The target was the small subunit of exodeoxyribonuclease VII from Mollicutes, part of an enzyme that degrades single-stranded DNA. The site was a mostly helical surface, where hydrophobic side chains lay among polar and charged ones, together with a short stretch of loop.

Target sequence: MNNEQKSYDELMQEIQEDTKKISSNDVSLEEAMKIFEESIQKIKVAKEKLTEYKGKITKVLNDGELEEFNK

The starting binder was a nanobody: QVQLQESGGGLVQAGGSLRLSCAASGRTFSAYFMGWFRQAPGKEREFVTAILIIINLANYADSVKGRFTISRDNAKNTAYLQMNSLKPEDTAVYYCAGLADDEKDPGTFKFYWGQGTQVTVSS

In silico complex, binder last:
Amino acid sequence: MNNEQKSYDELMQEIQEDTKKISSNDVSLEEAMKIFEESIQKIKVAKEKLTEYKGKITKVLNDGELEEFNK
Amino acid sequence: QVQLQESGGGLVQAGGSLRLSCAASGRTFSAYFMGWFRQAPGKEREFVTAILIIINLANYADSVKGRFTISRDNAKNTAYLQMNSLKPEDTAVYYCAGLADDEKDPGTFKFYWGQGTQVTVSS
């Protein structure tokens, strides 16, 4: 829910911090699965943000090509 | 439906090495996560290692850090676990796990589990 308000960089930092907890302790199976589930939700939002950036870049390139030909 | 299938288990002497494989059987799926858990007799299933695929981030339980390495083959949707310097306490059934979107509910995730492969480390 709040993940969609976070930047790509913020999401990536949180994922790294959260998954580090699994490596550093005797985390139960249930806790490990929950942490990975929450991290994957953040990864999905981050992936959507990356796709939006690529779409915006493609639109700019296409608009530039069209303007060039019209000149 | 996606099923995971482990291979590569067996009997090995302490100090030896094994390599486990986990492949999706019959279909390709896009997992966010692939990893390994293990269960010794009379104990709970415990985390061993996982890789968060899109960001290529690997995590290891402290008990295996420096001895085990997770990797994957992008072309085959296959994860590998290289286990070196094996100890008797590594004896367990090793389960492959994957976490991907639930096809029936795209807002939720589904854990997929393999059936397990036995690893026995003799002293």

Residues are numbered sequentially along each chain, not by an antibody scheme. All structures and effects on binding described here were computed, not measured.

In the starting model, the nanobody's three binding loops, CDR1 to CDR3, gathered around target F36, I40 and I43, while its framework reached target I22, L29 and M33. Polar links included hydrogen bonds to target T19 and S23 and a salt bridge to target K44. Each candidate was made from the best design so far and compared with it.

## Candidate 1: Y32L/L99H

Y32L/L99H changed two binder residues: Y32 in CDR1, which lay against target I40 and K44, and L99 in CDR3, which touched target E37 and I40. The candidate scored below the starting design and was dropped. It could not be placed reliably on the target. Losing an aromatic ring or bringing a polar histidine beside I40 might have hurt, but the two effects could not be separated.

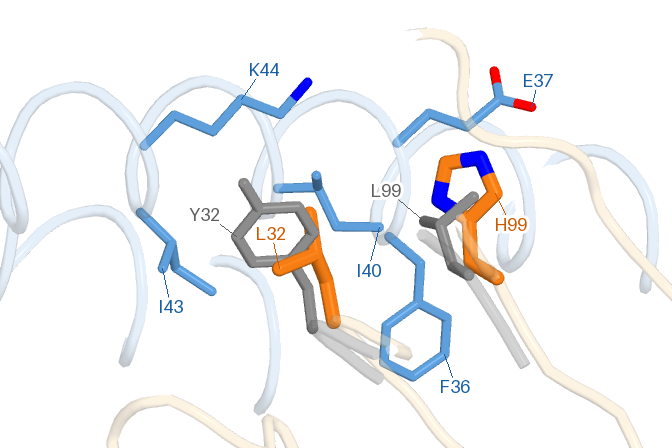
Y32L/L99H near target E37, I40 and K44, with old side chains in gray, new ones in orange and target residues in blue. In every panel, a dashed line is a polar contact in that particular model; the discussion ignores those that don't recur across predictions.

## Candidate 2: F109A

In CDR3, F109A removed a ring that rested on target I40, Q41 and K44. The result was about level with the starting design, which was retained. Alanine's contacts were uncertain, but the outcome suggested that the ring brought little net benefit.

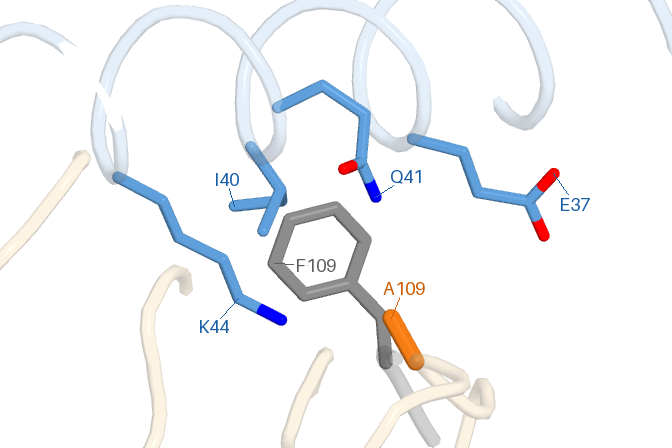
F109A beside target E37, I40, Q41 and K44.

## Candidate 3: N59D

Binder N59 in CDR2 touched target T19 and hydrogen-bonded to its backbone. With N59D, the design scored below the start, so asparagine stayed. No dependable binding arrangement emerged. Aspartate has a similar shape but is charged and lacks the amide's hydrogen-bond donor, which may have cost the backbone link.

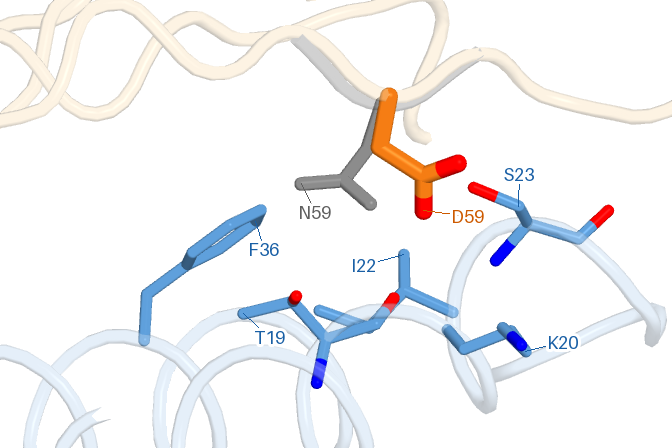
N59D laid onto the earlier design's pose, near target T19, K20, I22 and S23.

## Candidate 4: F109S

F109S put a small polar side chain in place of the CDR3 ring that met target I40, Q41 and K44. It scored much like the starting design and was not adopted. Serine only grazed I40, again suggesting that phenylalanine contributed less than its contacts implied.

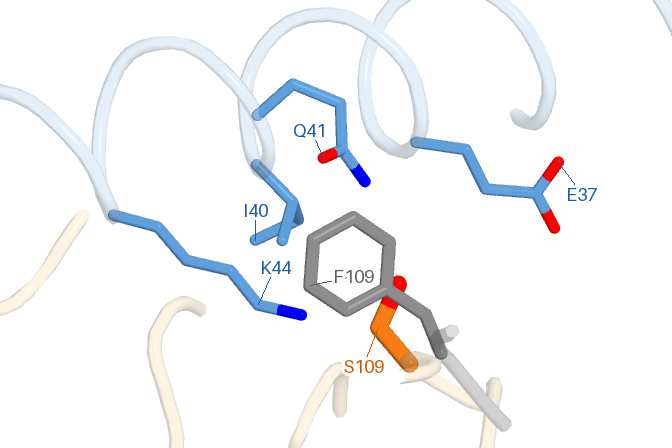
F109S with target E37, I40, Q41 and K44.

## Candidate 5: F109L

F109L exchanged the same ring, still against target I40, Q41 and K44, for a branched aliphatic side chain. This candidate scored far above the start and became the best design so far.

Leucine packed against target E37, I40 and Q41 and no longer reached K44. Elsewhere, binder L57 lost its packing with target Q16, as did binder N59 with target T19. Since alanine and serine had changed little, removing the ring was probably not enough. Leucine seemed to supply hydrophobic bulk in a shape better suited to this helix.

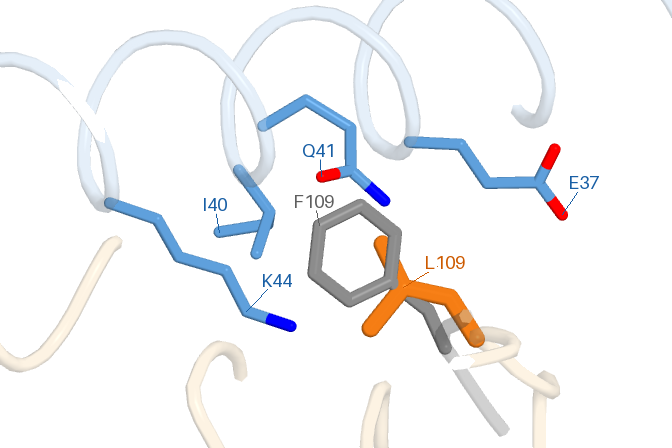
F109L alongside target E37, I40, Q41 and K44.

## Candidate 6: F33L/D101V

F33L/D101V altered binder F33 in CDR1, which touched target F36, and D101 in CDR3, which formed the salt bridge with target K44. The pair scored far below the best design so far and was discarded. Its position on the target was unresolved. Valine cannot form a salt bridge, a plausible cost, although the leucine may also have contributed.

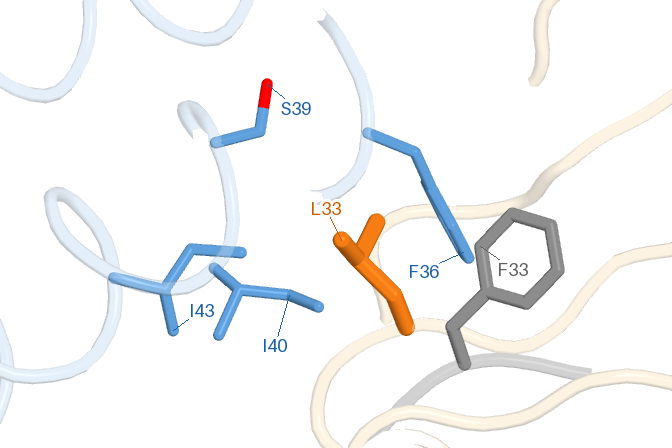
The F33L replacement near target F36, S39, I40 and I43.

## Candidate 7: Y32I

Y32I replaced the CDR1 tyrosine lying against target I40 and K44. Scoring far below the best design so far, it was set aside. The model offered no trustworthy contacts to explain this. Isoleucine branches close to the backbone, so it may have fitted this part of the loop poorly despite being hydrophobic.

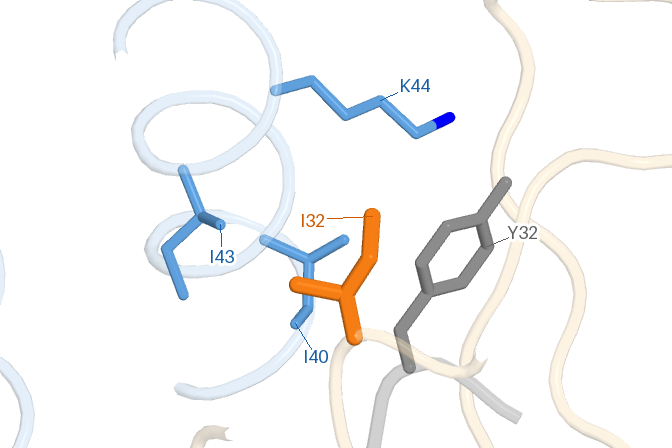
Y32I beside target I40, I43 and K44.

## Candidate 8: Y32F/L99P

Y32F/L99P removed the hydroxyl from binder Y32, next to target I40 and K44, and put proline at binder L99, which by then touched target F36, E37 and I40. The candidate scored far below the best design so far and was not kept. No clear binding geometry was found. Proline restricts the backbone and offers less reach than leucine, making it the likelier cause, but neither replacement was tested alone.

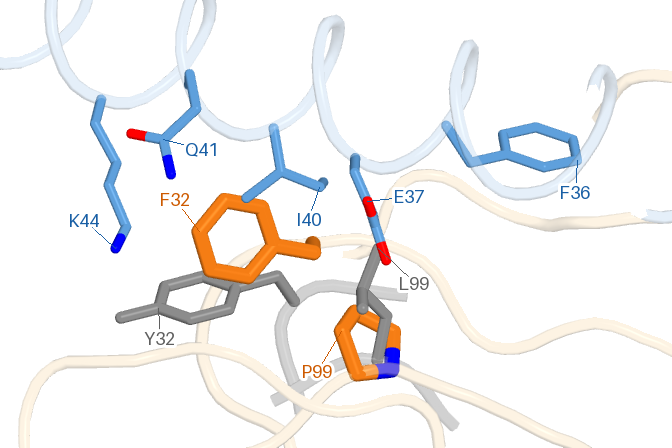
Y32F/L99P laid onto the earlier design's pose, near target F36, E37, I40 and K44.

## Candidate 9: L52V

In CDR2, L52V shortened a side chain that spanned target F36 and I43. Leucine stayed, because the variant scored far below the best design so far. Valine's contacts could not be established, but it may have been too short to bridge those two hydrophobic residues.

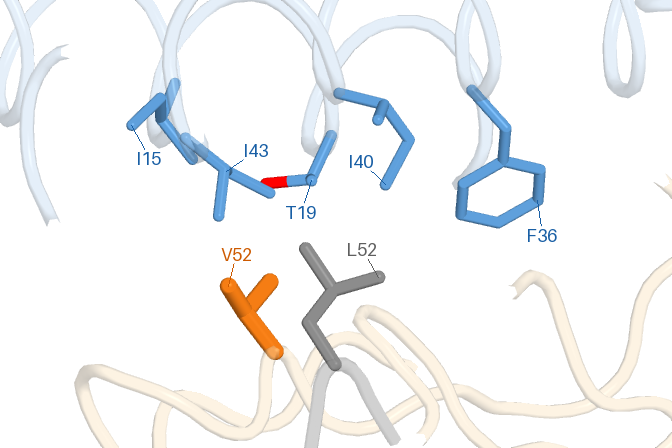
L52V among target I15, T19, F36, I40 and I43.

## Candidate 10: L109P

L109P replaced the CDR3 leucine that sat against target E37, I40 and Q41. It scored far below the leucine version and went no further. The complex was too uncertain to read, though proline probably sacrificed leucine's fit and may also have bent the loop.

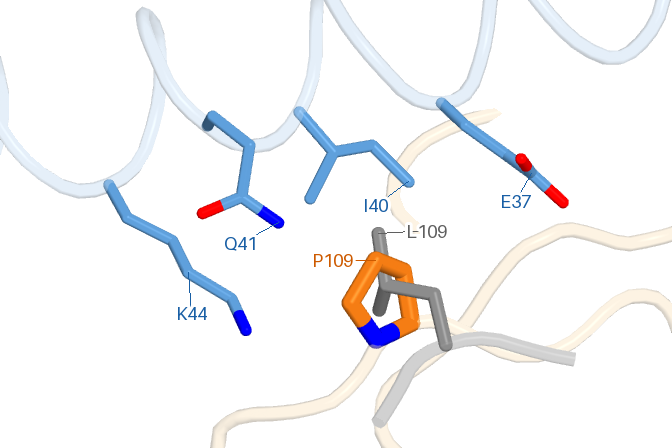
L109P next to target E37, I40, Q41 and K44.

## Candidate 11: L52H/L57H

L52H/L57H introduced two histidines into CDR2. Binder L52 had packed against target F36 and I43, whereas L57 only brushed target I15, Q16 and T19. Together they scored far below the best design so far and were rejected. No reliable placement emerged. A polar ring at the hydrophobic contact of position 52 was a plausible cause, though an effect at 57 could not be excluded.

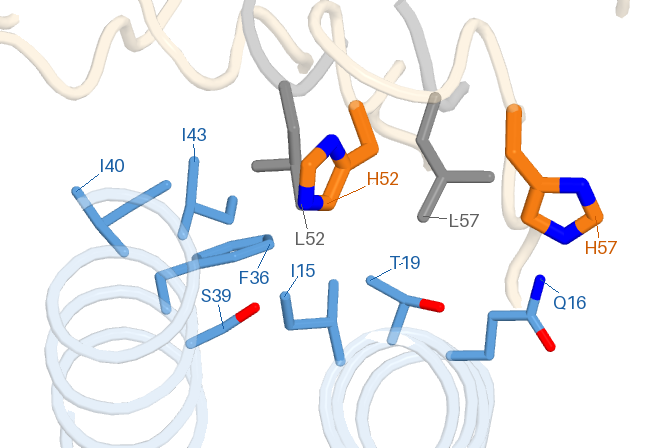
L52H/L57H with target I15, Q16, T19, F36 and I43.

## Candidate 12: F33V

F33V put a smaller side chain where a CDR1 ring touched target F36. The candidate scored above the best design so far and took its place, carrying F109L with it.

Valine kept the contact with F36 and added target I40, while binder N59 regained its packing with target T19. A compact side chain may have let the surfaces settle together more closely. The earlier leucine at this position had come with D101V, so it offered no clean comparison.

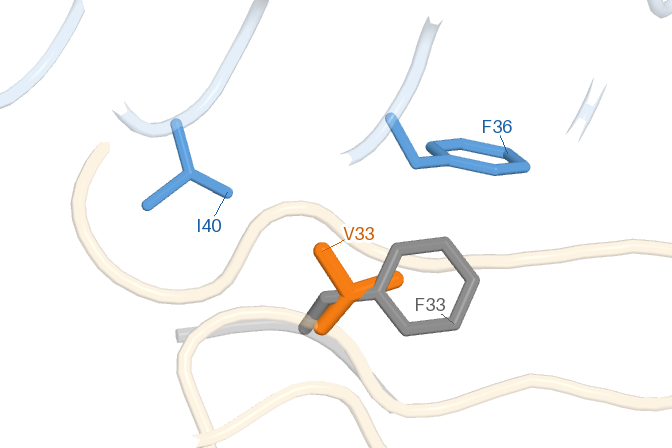
F33V beside target F36 and I40.

## Candidate 13: F111A

Binder F111 in CDR3 lay across target M33, F36 and E37, and F111A cut it back to a methyl group. This scored far below the best design so far, so the ring was retained. Although the new contacts were unresolved, alanine presumably left too much of this patch uncovered. The same replacement at position 109 had made little difference, so two nearby rings could matter very unequally.

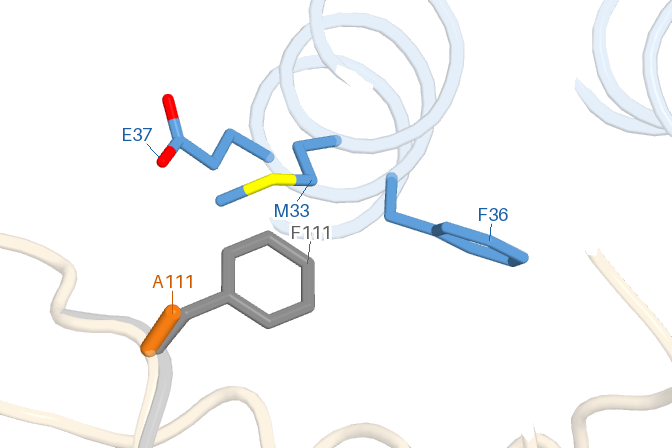
F111A laid onto the earlier design's pose, near target M33, F36 and E37.

## Candidate 14: Y32N

Y32N placed a small amide where the CDR1 tyrosine met target I40 and K44. It scored roughly on a par with the best design so far, and tyrosine was kept. Asparagine still touched I40 but lost K44. A ring therefore seemed dispensable here, and shape may have mattered more than hydrophobicity. However, leucine and isoleucine had been tried before the neighboring F33V replacement, which limited the comparison.

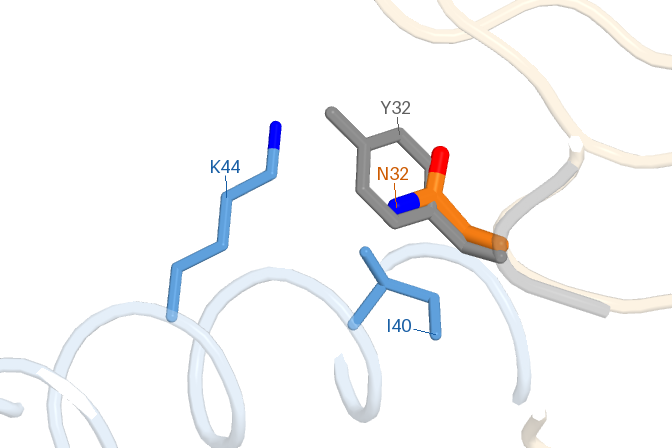
Y32N near target I40 and K44.

## Candidate 15: L52A

L52A removed most of the CDR2 side chain contacting target F36 and I43. The design scored far below the best design so far and was abandoned. It had no well-defined position on the target. Taken with the valine and histidine candidates, it suggested that position 52 needed both leucine's reach and its nonpolar character.

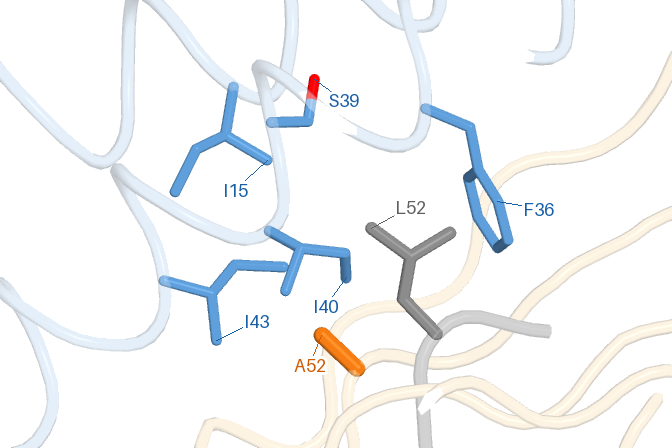
L52A among target I15, F36, S39, I40 and I43.

## Candidate 16: I54V/I55T

I54V/I55T trimmed two CDR2 residues: I54, which touched target I43, and I55, which touched target M12 and I43. Both isoleucines stayed after the pair scored far below the best design so far. The new contacts could not be assigned. Shortening both side chains and making one polar may have thinned the hydrophobic cover over I43, with each one's share unknown.

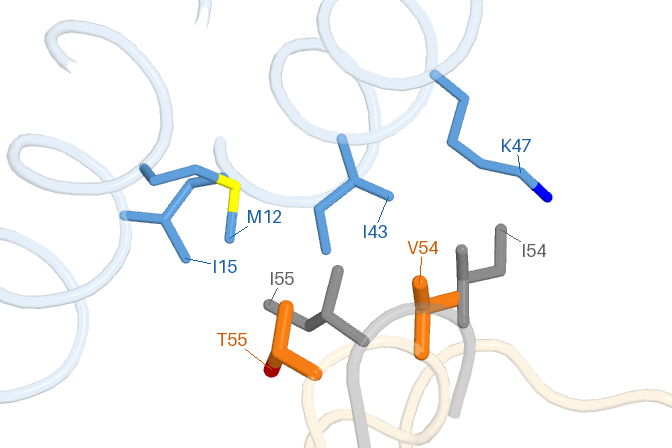
I54V/I55T near target M12, I15, I43 and K47.

## Candidate 17: A58T/F111W

A58T/F111W changed binder A58 in CDR2, which had no consistent target contact, and enlarged the CDR3 ring lying on target M33, F36 and E37. The pair scored above the best design so far, and both replacements were carried forward.

Tryptophan preserved the ring's contacts and added a hydrogen bond to target E37, while binder D62 gained packing against target S23. Threonine made no lasting contact. Tryptophan's broad ring and NH donor offered the more direct explanation, but an indirect contribution from A58T remained possible.

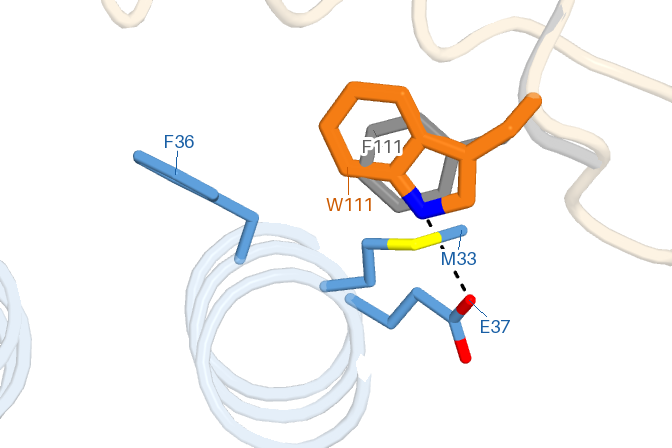
The F111W replacement beside target M33, F36 and E37.

## The resulting design

The best design overall was candidate 17, which carried F33V/A58T/F109L/F111W. It scored far above the start, and its interface was predicted with moderate confidence.

Final sequence: QVQLQESGGGLVQAGGSLRLSCAASGRTFSAYVMGWFRQAPGKEREFVTAILIIINLTNYADSVKGRFTISRDNAKNTAYLQMNSLKPEDTAVYYCAGLADDEKDPGTLKWYWGQGTQVTVSS

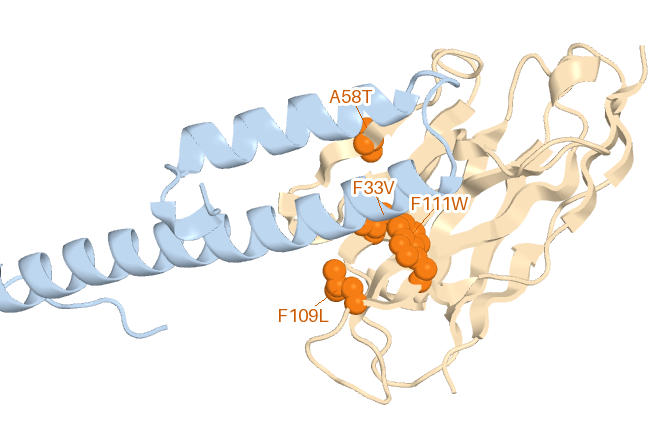
The final complex, with the target in pale blue, the binder in pale orange and side chains that differ from the start as orange spheres.

The predictions favored hydrophobic side chains of well-matched size around target F36, I40 and I43. On the binder, that meant a compact valine at 33, leucine at 52 and 109, and a large aromatic at 111, where tryptophan could also hydrogen-bond to target E37. They also supported keeping the amide of binder N59 beside target T19. Binder I54, I55, L99 and the salt-bridging D101 looked worth preserving, although each was changed only as part of a pair. The framework contacts went untested.

The predictions disfavored shortening binder position 52, stripping the ring from 111, and placing aspartate at 59 or isoleucine at 32, where asparagine was tolerated. Every candidate that put proline into CDR3 or histidine in place of a packed leucine also scored below its parent. Overall, the modelled surface favored a closely fitted nonpolar center with its surrounding polar links intact.